Biochemist: The target is the competence protein CoiA from Mammaliicoccus, or possibly one domain of it.

Target sequence: MLMGLNQHNQLIYAQHAKANEIYRCPDCLSELVIKKGKHTVAHFAHKIDSYCLRNSYKKESLDHISSKHHIYASLNGKVNIDMEYYISEIEQIPDILINKNLVVEFQYSPISFDLLMDRSEGFRVMNMKVIWIGKEIKYQNGILTLSYFEAALINHRERTLITYNPEERLLIRYECLQSIDKHRFIG

Starting minibinder, 67 residues: MRIIKIRIDGDEVEVELEGEIYRLDLSESPEADAIFFEIEIYNPYNPDAPPGELTPDLLRKFAKKIR

Predicted starting complex, target first:
Amino acid sequence: MLMGLNQHNQLIYAQHAKANEIYRCPDCLSELVIKKGKHTVAHFAHKIDSYCLRNSYKKESLDHISSKHHIYASLNGKVNIDMEYYISEIEQIPDILINKNLVVEFQYSPISFDLLMDRSEGFRVMNMKVIWIGKEIKYQNGILTLSYFEAALINHRERTLITYNPEERLLIRYECLQSIDKHRFIG
Amino acid sequence: MRIIKIRIDGDEVEVELEGEIYRLDLSESPEADAIFFEIEIYNPYNPDAPPGELTPDLLRKFAKKIR
Repeated sequence: MLMGLNQHNQLIYAQHAKANEIYRCPDCLSELVIKKGKHTVAHFAHKIDSYCLRNSYKKESLDHISSKHHIYASLNGKVNIDMEYYISEIEQIPDILINKNLVVEFQYSPISFDLLMDRSEGFRVMNMKVIWIGKEIKYQNGILTLSYFEAALINHRERTLITYNPEERLLIRYECLQSIDKHRFIG
Repeated sequence: MRIIKIRIDGDEVEVELEGEIYRLDLSESPEADAIFFEIEIYNPYNPDAPPGELTPDLLRKFAKKIR
């Protein structure tokens, strides 16, 4: 988590968090701890495991946190951009919300197709477009080999897949995808 | 399969398209920001439109202003 509530119910970016203050999750109100390290961006974590909306369908990795931070930092001050904004109508927290109508979602771990579709449908009902971004995948000899959940991130209308590597700061857009079988794609 | 590789380091963006590498400085040009938006996110002036097609001609127009 990159945002936490201070004692005044203000959302504070983890890099600006003060060591002697208590921060709470904006969803479950449970206490957060600040995590900082030389190999990761500053972020919040729940002090005690809880039933939190964000924990119900994905675990947040350091790569996922870094990816949100990198994209936010590139666009902040250029567009209206929110991180981890709670949308009460659908009880969803997008990773990034741009101009109140574009969701950017990083999905680096396995997710069920049903859960991914339910989440996308929630945003669609709110008249929001969703861009799904996967982790970097292996591309060899003109062939893209995808796991089941990686293939679910394909935009089938546009025949595109977007991946990001936060260590290398490398975004890759694969276009004109054509399926060979359920796991292999060429263009 | 068309593959677009974008390396992002603050305002410095490097785009590899069709075997060529283009360097953009997002701090120097609103047009470079527009390329970044259209490649990665959406058309902010018409959200219902598909993302703009990124072409070597478009990149040469903006990248050469920065190189």

Where is the site?

Structural biologist: The binder's first strand pairs with the target strand running from Arg169 to Glu175. Its first helix and the following loop lie against target Ser74, Leu75, Lys78, Ile98 and Leu102. The structures and the changes in binding are all computed, with none measured.

Biochemist: Round 1 is p.Ile6Met + p.Asp33Leu + p.Ile41Gly. What happens?

Structural biologist: Binder Ile6 rests on target Leu171, Asp33 forms a salt bridge with target Lys78, and Ile41 touches target Ile98 and Leu102. The modelled interface improves greatly, making this the running best, on which further substitutions are built. In a shifted pose, Met6 keeps the backbone hydrogen bond, Leu33 meets target Leu75, and Gly41 has no stable partner. A nonpolar residue at 33 and a more flexible loop may reseat the helix, but no single substitution can take the credit.

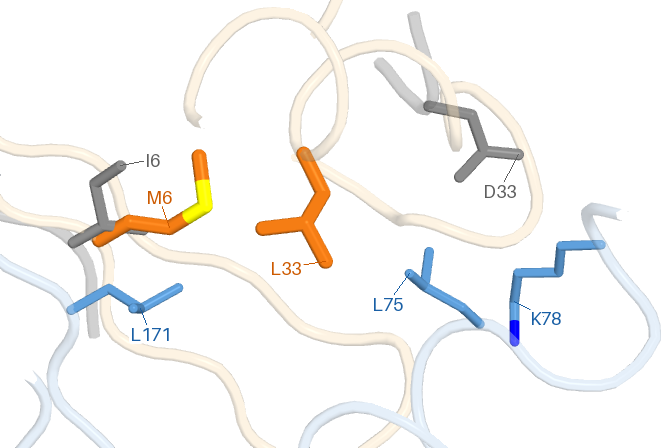
The substitutions p.Ile6Met + p.Asp33Leu, with old side chains gray, new ones orange, and target Leu75, Lys78 and Leu171 blue. Here and below, any dashes link polar atoms that lie close in one sampled model; only those that persist from model to model count as bonds in the text.

Biochemist: What about round 2, p.Arg2Met + p.Phe36Gln?

Structural biologist: Binder Arg2 makes a salt bridge with target Glu175, while helix residue Phe36 covers target Leu171, Ile172 and Arg173. Predicted affinity is much lower. The pose moves, Met2 retains strand pairing without the salt bridge, and Gln36 makes no lasting contact. Losing either the charge pair or the aromatic packing could be responsible.

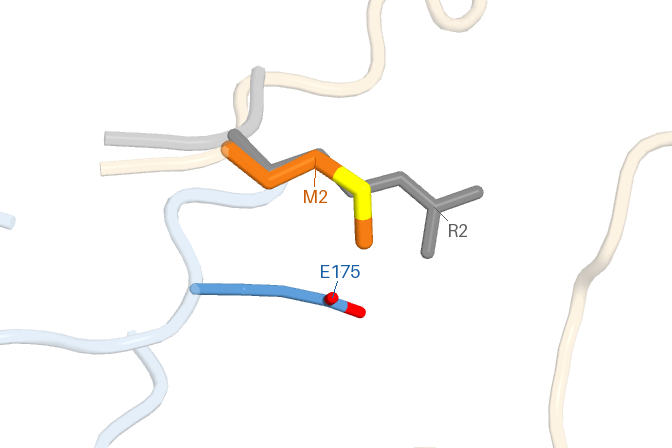
The substitution p.Arg2Met beside target Glu175.

Biochemist: And round 3, p.Leu33Gly + p.Phe36Arg?

Structural biologist: Binder Leu33 sits on target Leu75, and Phe36 on the target strand. The pair is predicted to be deleterious. The binder shifts, with Gly33 out of contact and Arg36 reaching target Ser74 and Leu75. The helix probably misses its hydrophobic side chains, and glycine may also destabilize it.

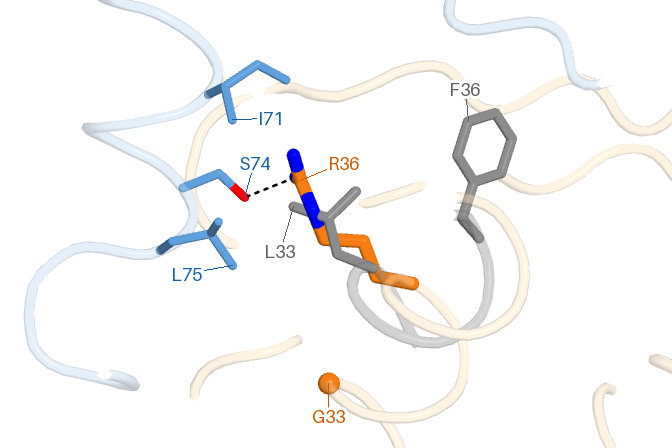
The substitutions p.Leu33Gly + p.Phe36Arg near target Ile71, Ser74 and Leu75, with the old binder overlaid on the new pose.

Biochemist: Round 4 is p.Ile4Met alone.

Structural biologist: Binder Ile4 pairs through its backbone with target Arg173. Predicted affinity decreases. Met4 keeps that bond and adds packing against the arginine, so the contacts don't explain the loss. Perhaps β-branched isoleucine supports the strand better.

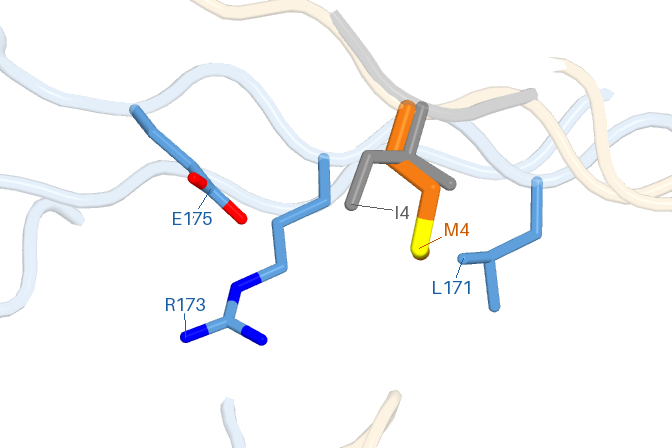
The substitution p.Ile4Met with target Leu171, Arg173 and Glu175.

Biochemist: How does p.Met1Tyr fare in round 5?

Structural biologist: Binder Met1 nestles among target Tyr139, Tyr174, Leu177, Ile186 and Gly187. The result is a predicted loss. Tyr1 keeps most of those neighbors and hydrogen-bonds to the backbone of target Gly142, but leaves Tyr139. Flexible methionine probably fits this pocket better than a rigid ring.

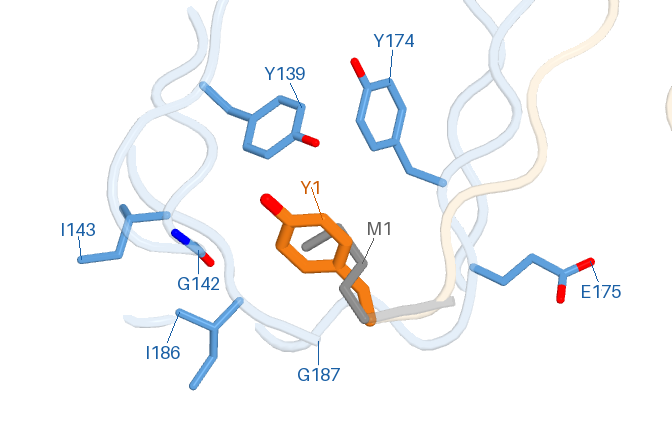
The substitution p.Met1Tyr among target Tyr139, Gly142, Tyr174, Ile186 and Gly187.

Biochemist: Round 6 is p.Ile4Tyr.

Structural biologist: Again, binder Ile4 starts out backbone-bonded to target Arg173. The modelled interface deteriorates sharply. Tyr4 preserves the bond and lies against target Arg173 and Glu175. As with methionine, added contact doesn't help, which suggests that isoleucine's compact, branched shape matters here.

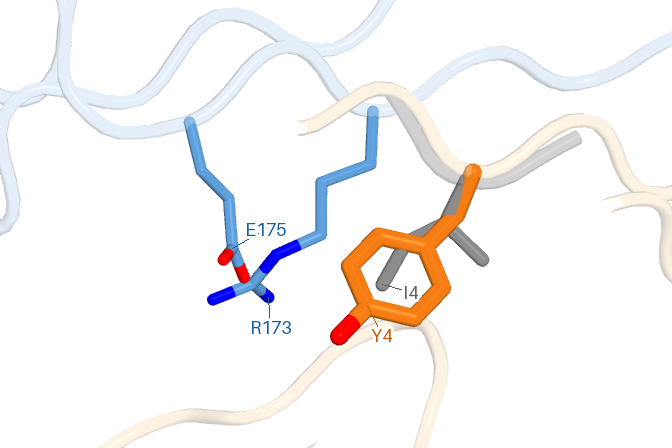
The substitution p.Ile4Tyr beside target Arg173 and Glu175.

Biochemist: What does round 7, p.Leu33Ile + p.Glu38Phe, do?

Structural biologist: Binder Leu33 touches target Leu75. Glu38, on the same helix, forms a salt bridge with target Arg173 but lies near target Glu158 and Glu175. Predicted affinity increases, and this becomes the running best. Ile33 now leans on target Lys78, while Phe38 only grazes Arg173. Relief of charge repulsion is a plausible reason, though the two effects aren't separated.

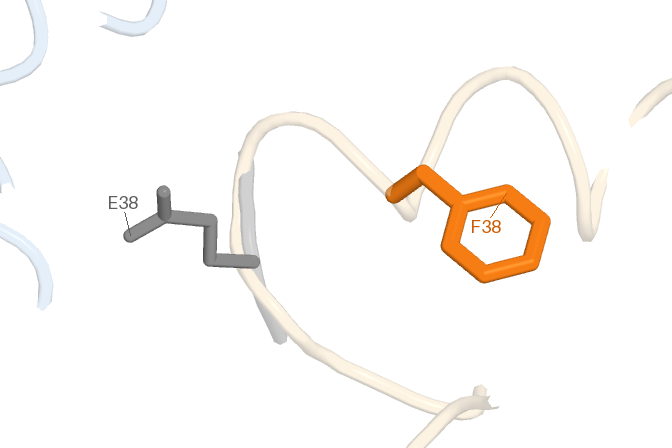
The substitution p.Glu38Phe, with the old binder overlaid on the new pose and no target residue close enough to draw.

Biochemist: And p.Glu40Leu in round 8?

Structural biologist: Binder helix residue Glu40 lies against target Ile131, its backbone hydrogen-bonded to target Lys129. There is a predicted gain, so Leu40 is carried forward. It makes only light contact with target Ile131, Ile133, Ile162, Leu171 and Arg173. The benefit may come from removing a charge from largely hydrophobic surroundings.

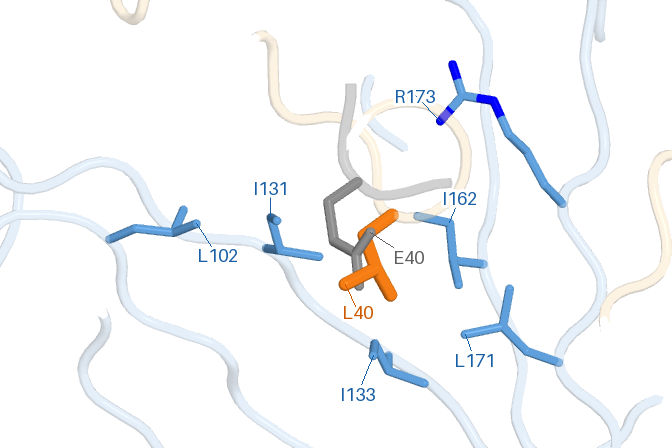
The substitution p.Glu40Leu among target Leu102, Ile131, Ile133, Ile162, Leu171 and Arg173.

Biochemist: Round 9 is p.Ile33Val.

Structural biologist: Binder Ile33 rests against target Lys78. The substitution is predicted to be neutral, and the running best keeps isoleucine. Val33 makes the same contact, so the extra carbon seems dispensable.

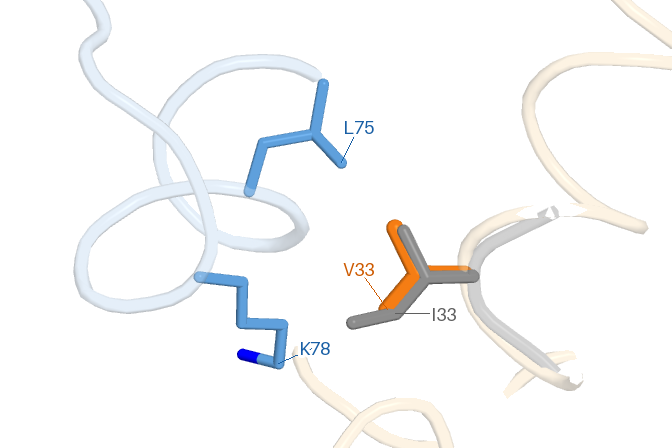
The substitution p.Ile33Val near target Leu75 and Lys78.

Biochemist: What about p.Tyr45Glu in round 10?

Structural biologist: Binder Tyr45 sits in a loop with no consistent target partner. Predicted affinity is about the same, and tyrosine stays. Glu45 finds no partner either, which probably explains the tolerance.

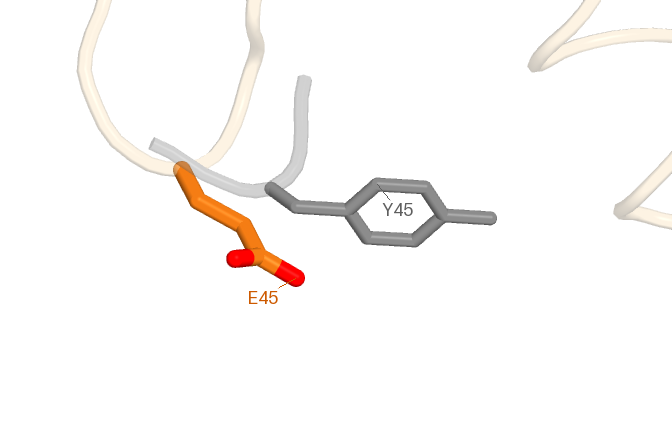
The substitution p.Tyr45Glu, with no target residue near enough to show.

Biochemist: And round 11, p.Ile39Asp?

Structural biologist: Binder helix residue Ile39 touches target Arg173 and hydrogen-bonds to it through the backbone. Predicted affinity holds steady, and the substitution isn't kept. Asp39 preserves both interactions, perhaps because a backbone bond depends little on the side chain.

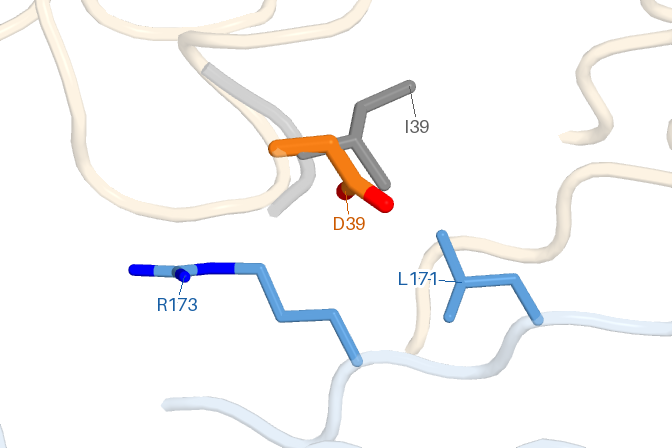
The substitution p.Ile39Asp beside target Leu171 and Arg173.

Biochemist: Round 12 combines p.Ile3Leu + p.Ile33Val + p.Phe38Ala.

Structural biologist: Binder Ile3 contacts target Tyr139 and Tyr174, Ile33 meets target Lys78, and Phe38 brushes target Arg173. Together they are predicted to be neutral, leaving the running best unchanged. Leu3 adds target Ile172, while Val33 and Ala38 keep their partners. The ring at 38 looks unnecessary, consistent with glutamate removal mattering in round 7.

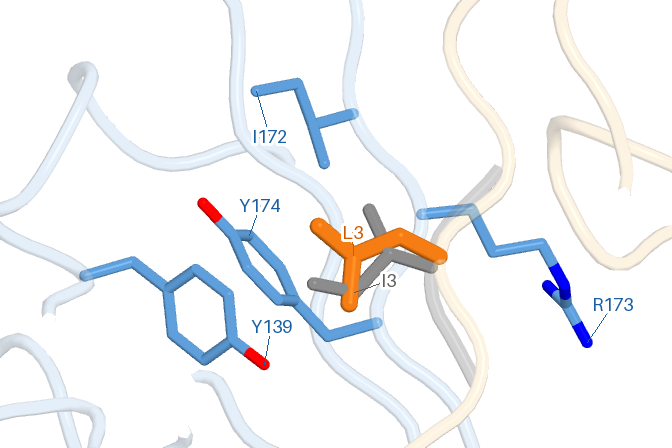
The substitution p.Ile3Leu with target Tyr139, Ile172, Arg173 and Tyr174.

Biochemist: What happens in round 13, p.Arg7Val + p.Phe38Pro + p.Leu40Ser?

Structural biologist: Binder Arg7 hydrogen-bonds to the backbone of target Glu168 and lies along Arg169. Binder Phe38 skims target Arg173, and Leu40 the patch around target Ile131. The predicted loss is large. Val7 makes only faint contact, Pro38 presses on Arg173, and Ser40 hydrogen-bonds with target Lys129 and Glu158. Proline may distort the helix, but losing the arginine or making position 40 polar could also contribute.

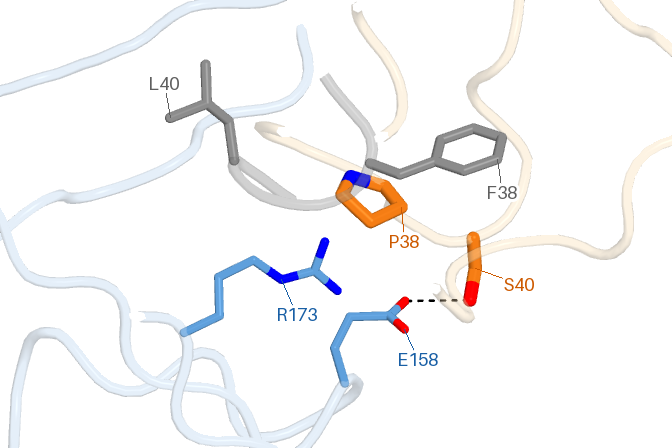
The substitutions p.Phe38Pro + p.Leu40Ser near target Glu158 and Arg173, with the old binder overlaid on the new pose.

Biochemist: Round 14 is p.Ile8Tyr.

Structural biologist: Binder Ile8 pairs with the backbone of target Arg169 and touches Leu171. Predicted affinity is essentially unchanged, so isoleucine stays. Tyr8 keeps the pairing and packing, and also reaches target His70, Ile71 and Tyr164. There appears to be room for a ring, with no clear reward for filling it.

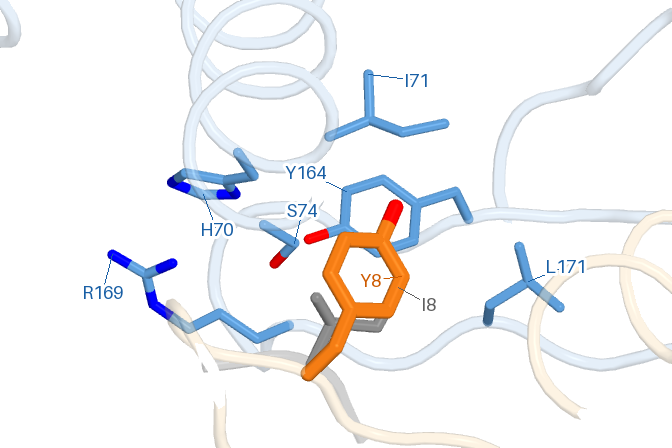
The substitution p.Ile8Tyr among target His70, Ile71, Ser74, Tyr164, Arg169 and Leu171.

Biochemist: How does p.Leu26Gln fare in round 15?

Structural biologist: From a binder loop, Leu26 leans on target Ser74 and Lys78. The modelled interface deteriorates. Gln26 has no persistent contact, and the salt bridge from binder Asp11 to target Lys78 disappears. Leucine probably steadies this edge by packing against the lysine's nonpolar stem.

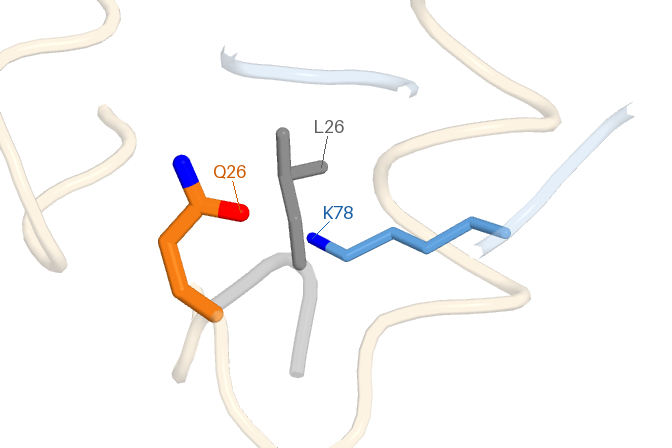
The substitution p.Leu26Gln near target Lys78, with the old binder overlaid on the new pose.

Biochemist: And round 16, p.Ile8Asp + p.Phe37Met + p.Gly41Arg?

Structural biologist: Binder Ile8 touches target Leu171, helix residue Phe37 spans target Leu75, Val79, Ile98 and Leu102, and Gly41 hardly reaches the target. Predicted affinity is lower. Asp8 trades its packing for a hydrogen bond to target Ser74, and Met37 retains only Leu75 and Ile98. Arg41 forms a salt bridge with target Glu158 but sits against target Arg173. Reduced hydrophobic contact and charge repulsion are both plausible causes.

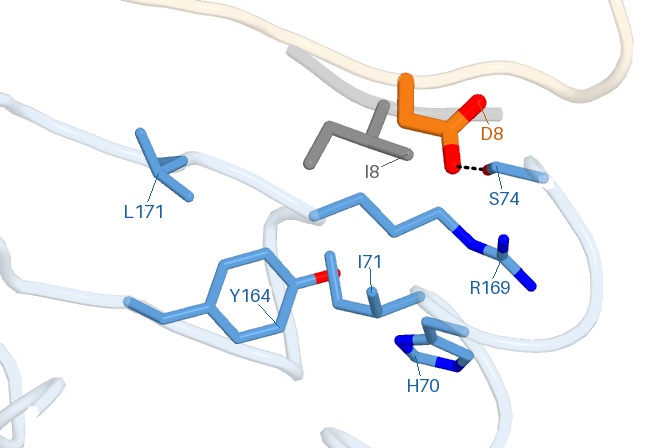
The substitution p.Ile8Asp among target His70, Ile71, Ser74, Tyr164, Arg169 and Leu171.

Biochemist: Round 17 is p.Asp9Ser + p.Phe37Tyr.

Structural biologist: Binder strand residue Asp9 makes a salt bridge with target Arg169, and Phe37 covers that same hydrophobic patch. The pair is predicted to be neutral and isn't carried forward. Ser9 only brushes Arg169, while Tyr37 keeps target Ile98 and Leu102. Unless the effects cancel, the salt bridge seems optional and either ring acceptable.

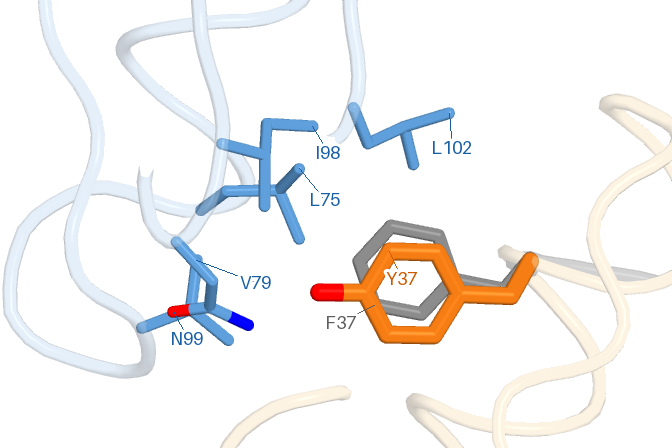
The substitution p.Phe37Tyr with target Leu75, Val79, Ile98, Asn99 and Leu102.

Biochemist: Which design ranks highest overall?

Structural biologist: The one from round 8, with much higher predicted affinity than the start and a confidently modelled interface. It carries p.Ile6Met + p.Asp33Ile + p.Glu38Phe + p.Glu40Leu + p.Ile41Gly.

Final sequence: MRIIKMRIDGDEVEVELEGEIYRLDLSESPEAIAIFFFILGYNPYNPDAPPGELTPDLLRKFAKKIR

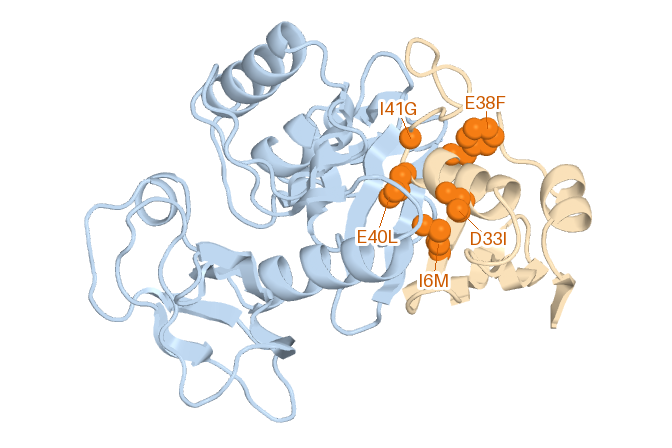
The whole final complex, with the target pale blue, the binder pale orange, and side chains that differ from the start as orange spheres.

Biochemist: So what does this target want from a binder?

Structural biologist: The predictions favor a strand paired along target Arg169 to Glu175, with flexible methionine at binder position 1 and branched isoleucine at 4. Arginines at 2 and 7 may help, though they change only alongside other residues. Binder position 3 appears to accept isoleucine or leucine, and 8 accepts isoleucine or tyrosine.

Beside that strand, they favor nonpolar binder side chains: Leu26 and isoleucine or valine at 33 against target Lys78, Leu40 near target Ile131, and probably aromatic rings at 36 and 37 around target Leu75. Position 38 seems to suit an uncharged residue, whether phenylalanine or alanine, while 39 and 45 tolerate acids.

They disfavor tyrosine at binder position 1, methionine or tyrosine at 4, glutamine at 26 and glutamate at 40. Combined substitutions also argue, less firmly, against polar residues at 36, glycine at 33 and proline at 38.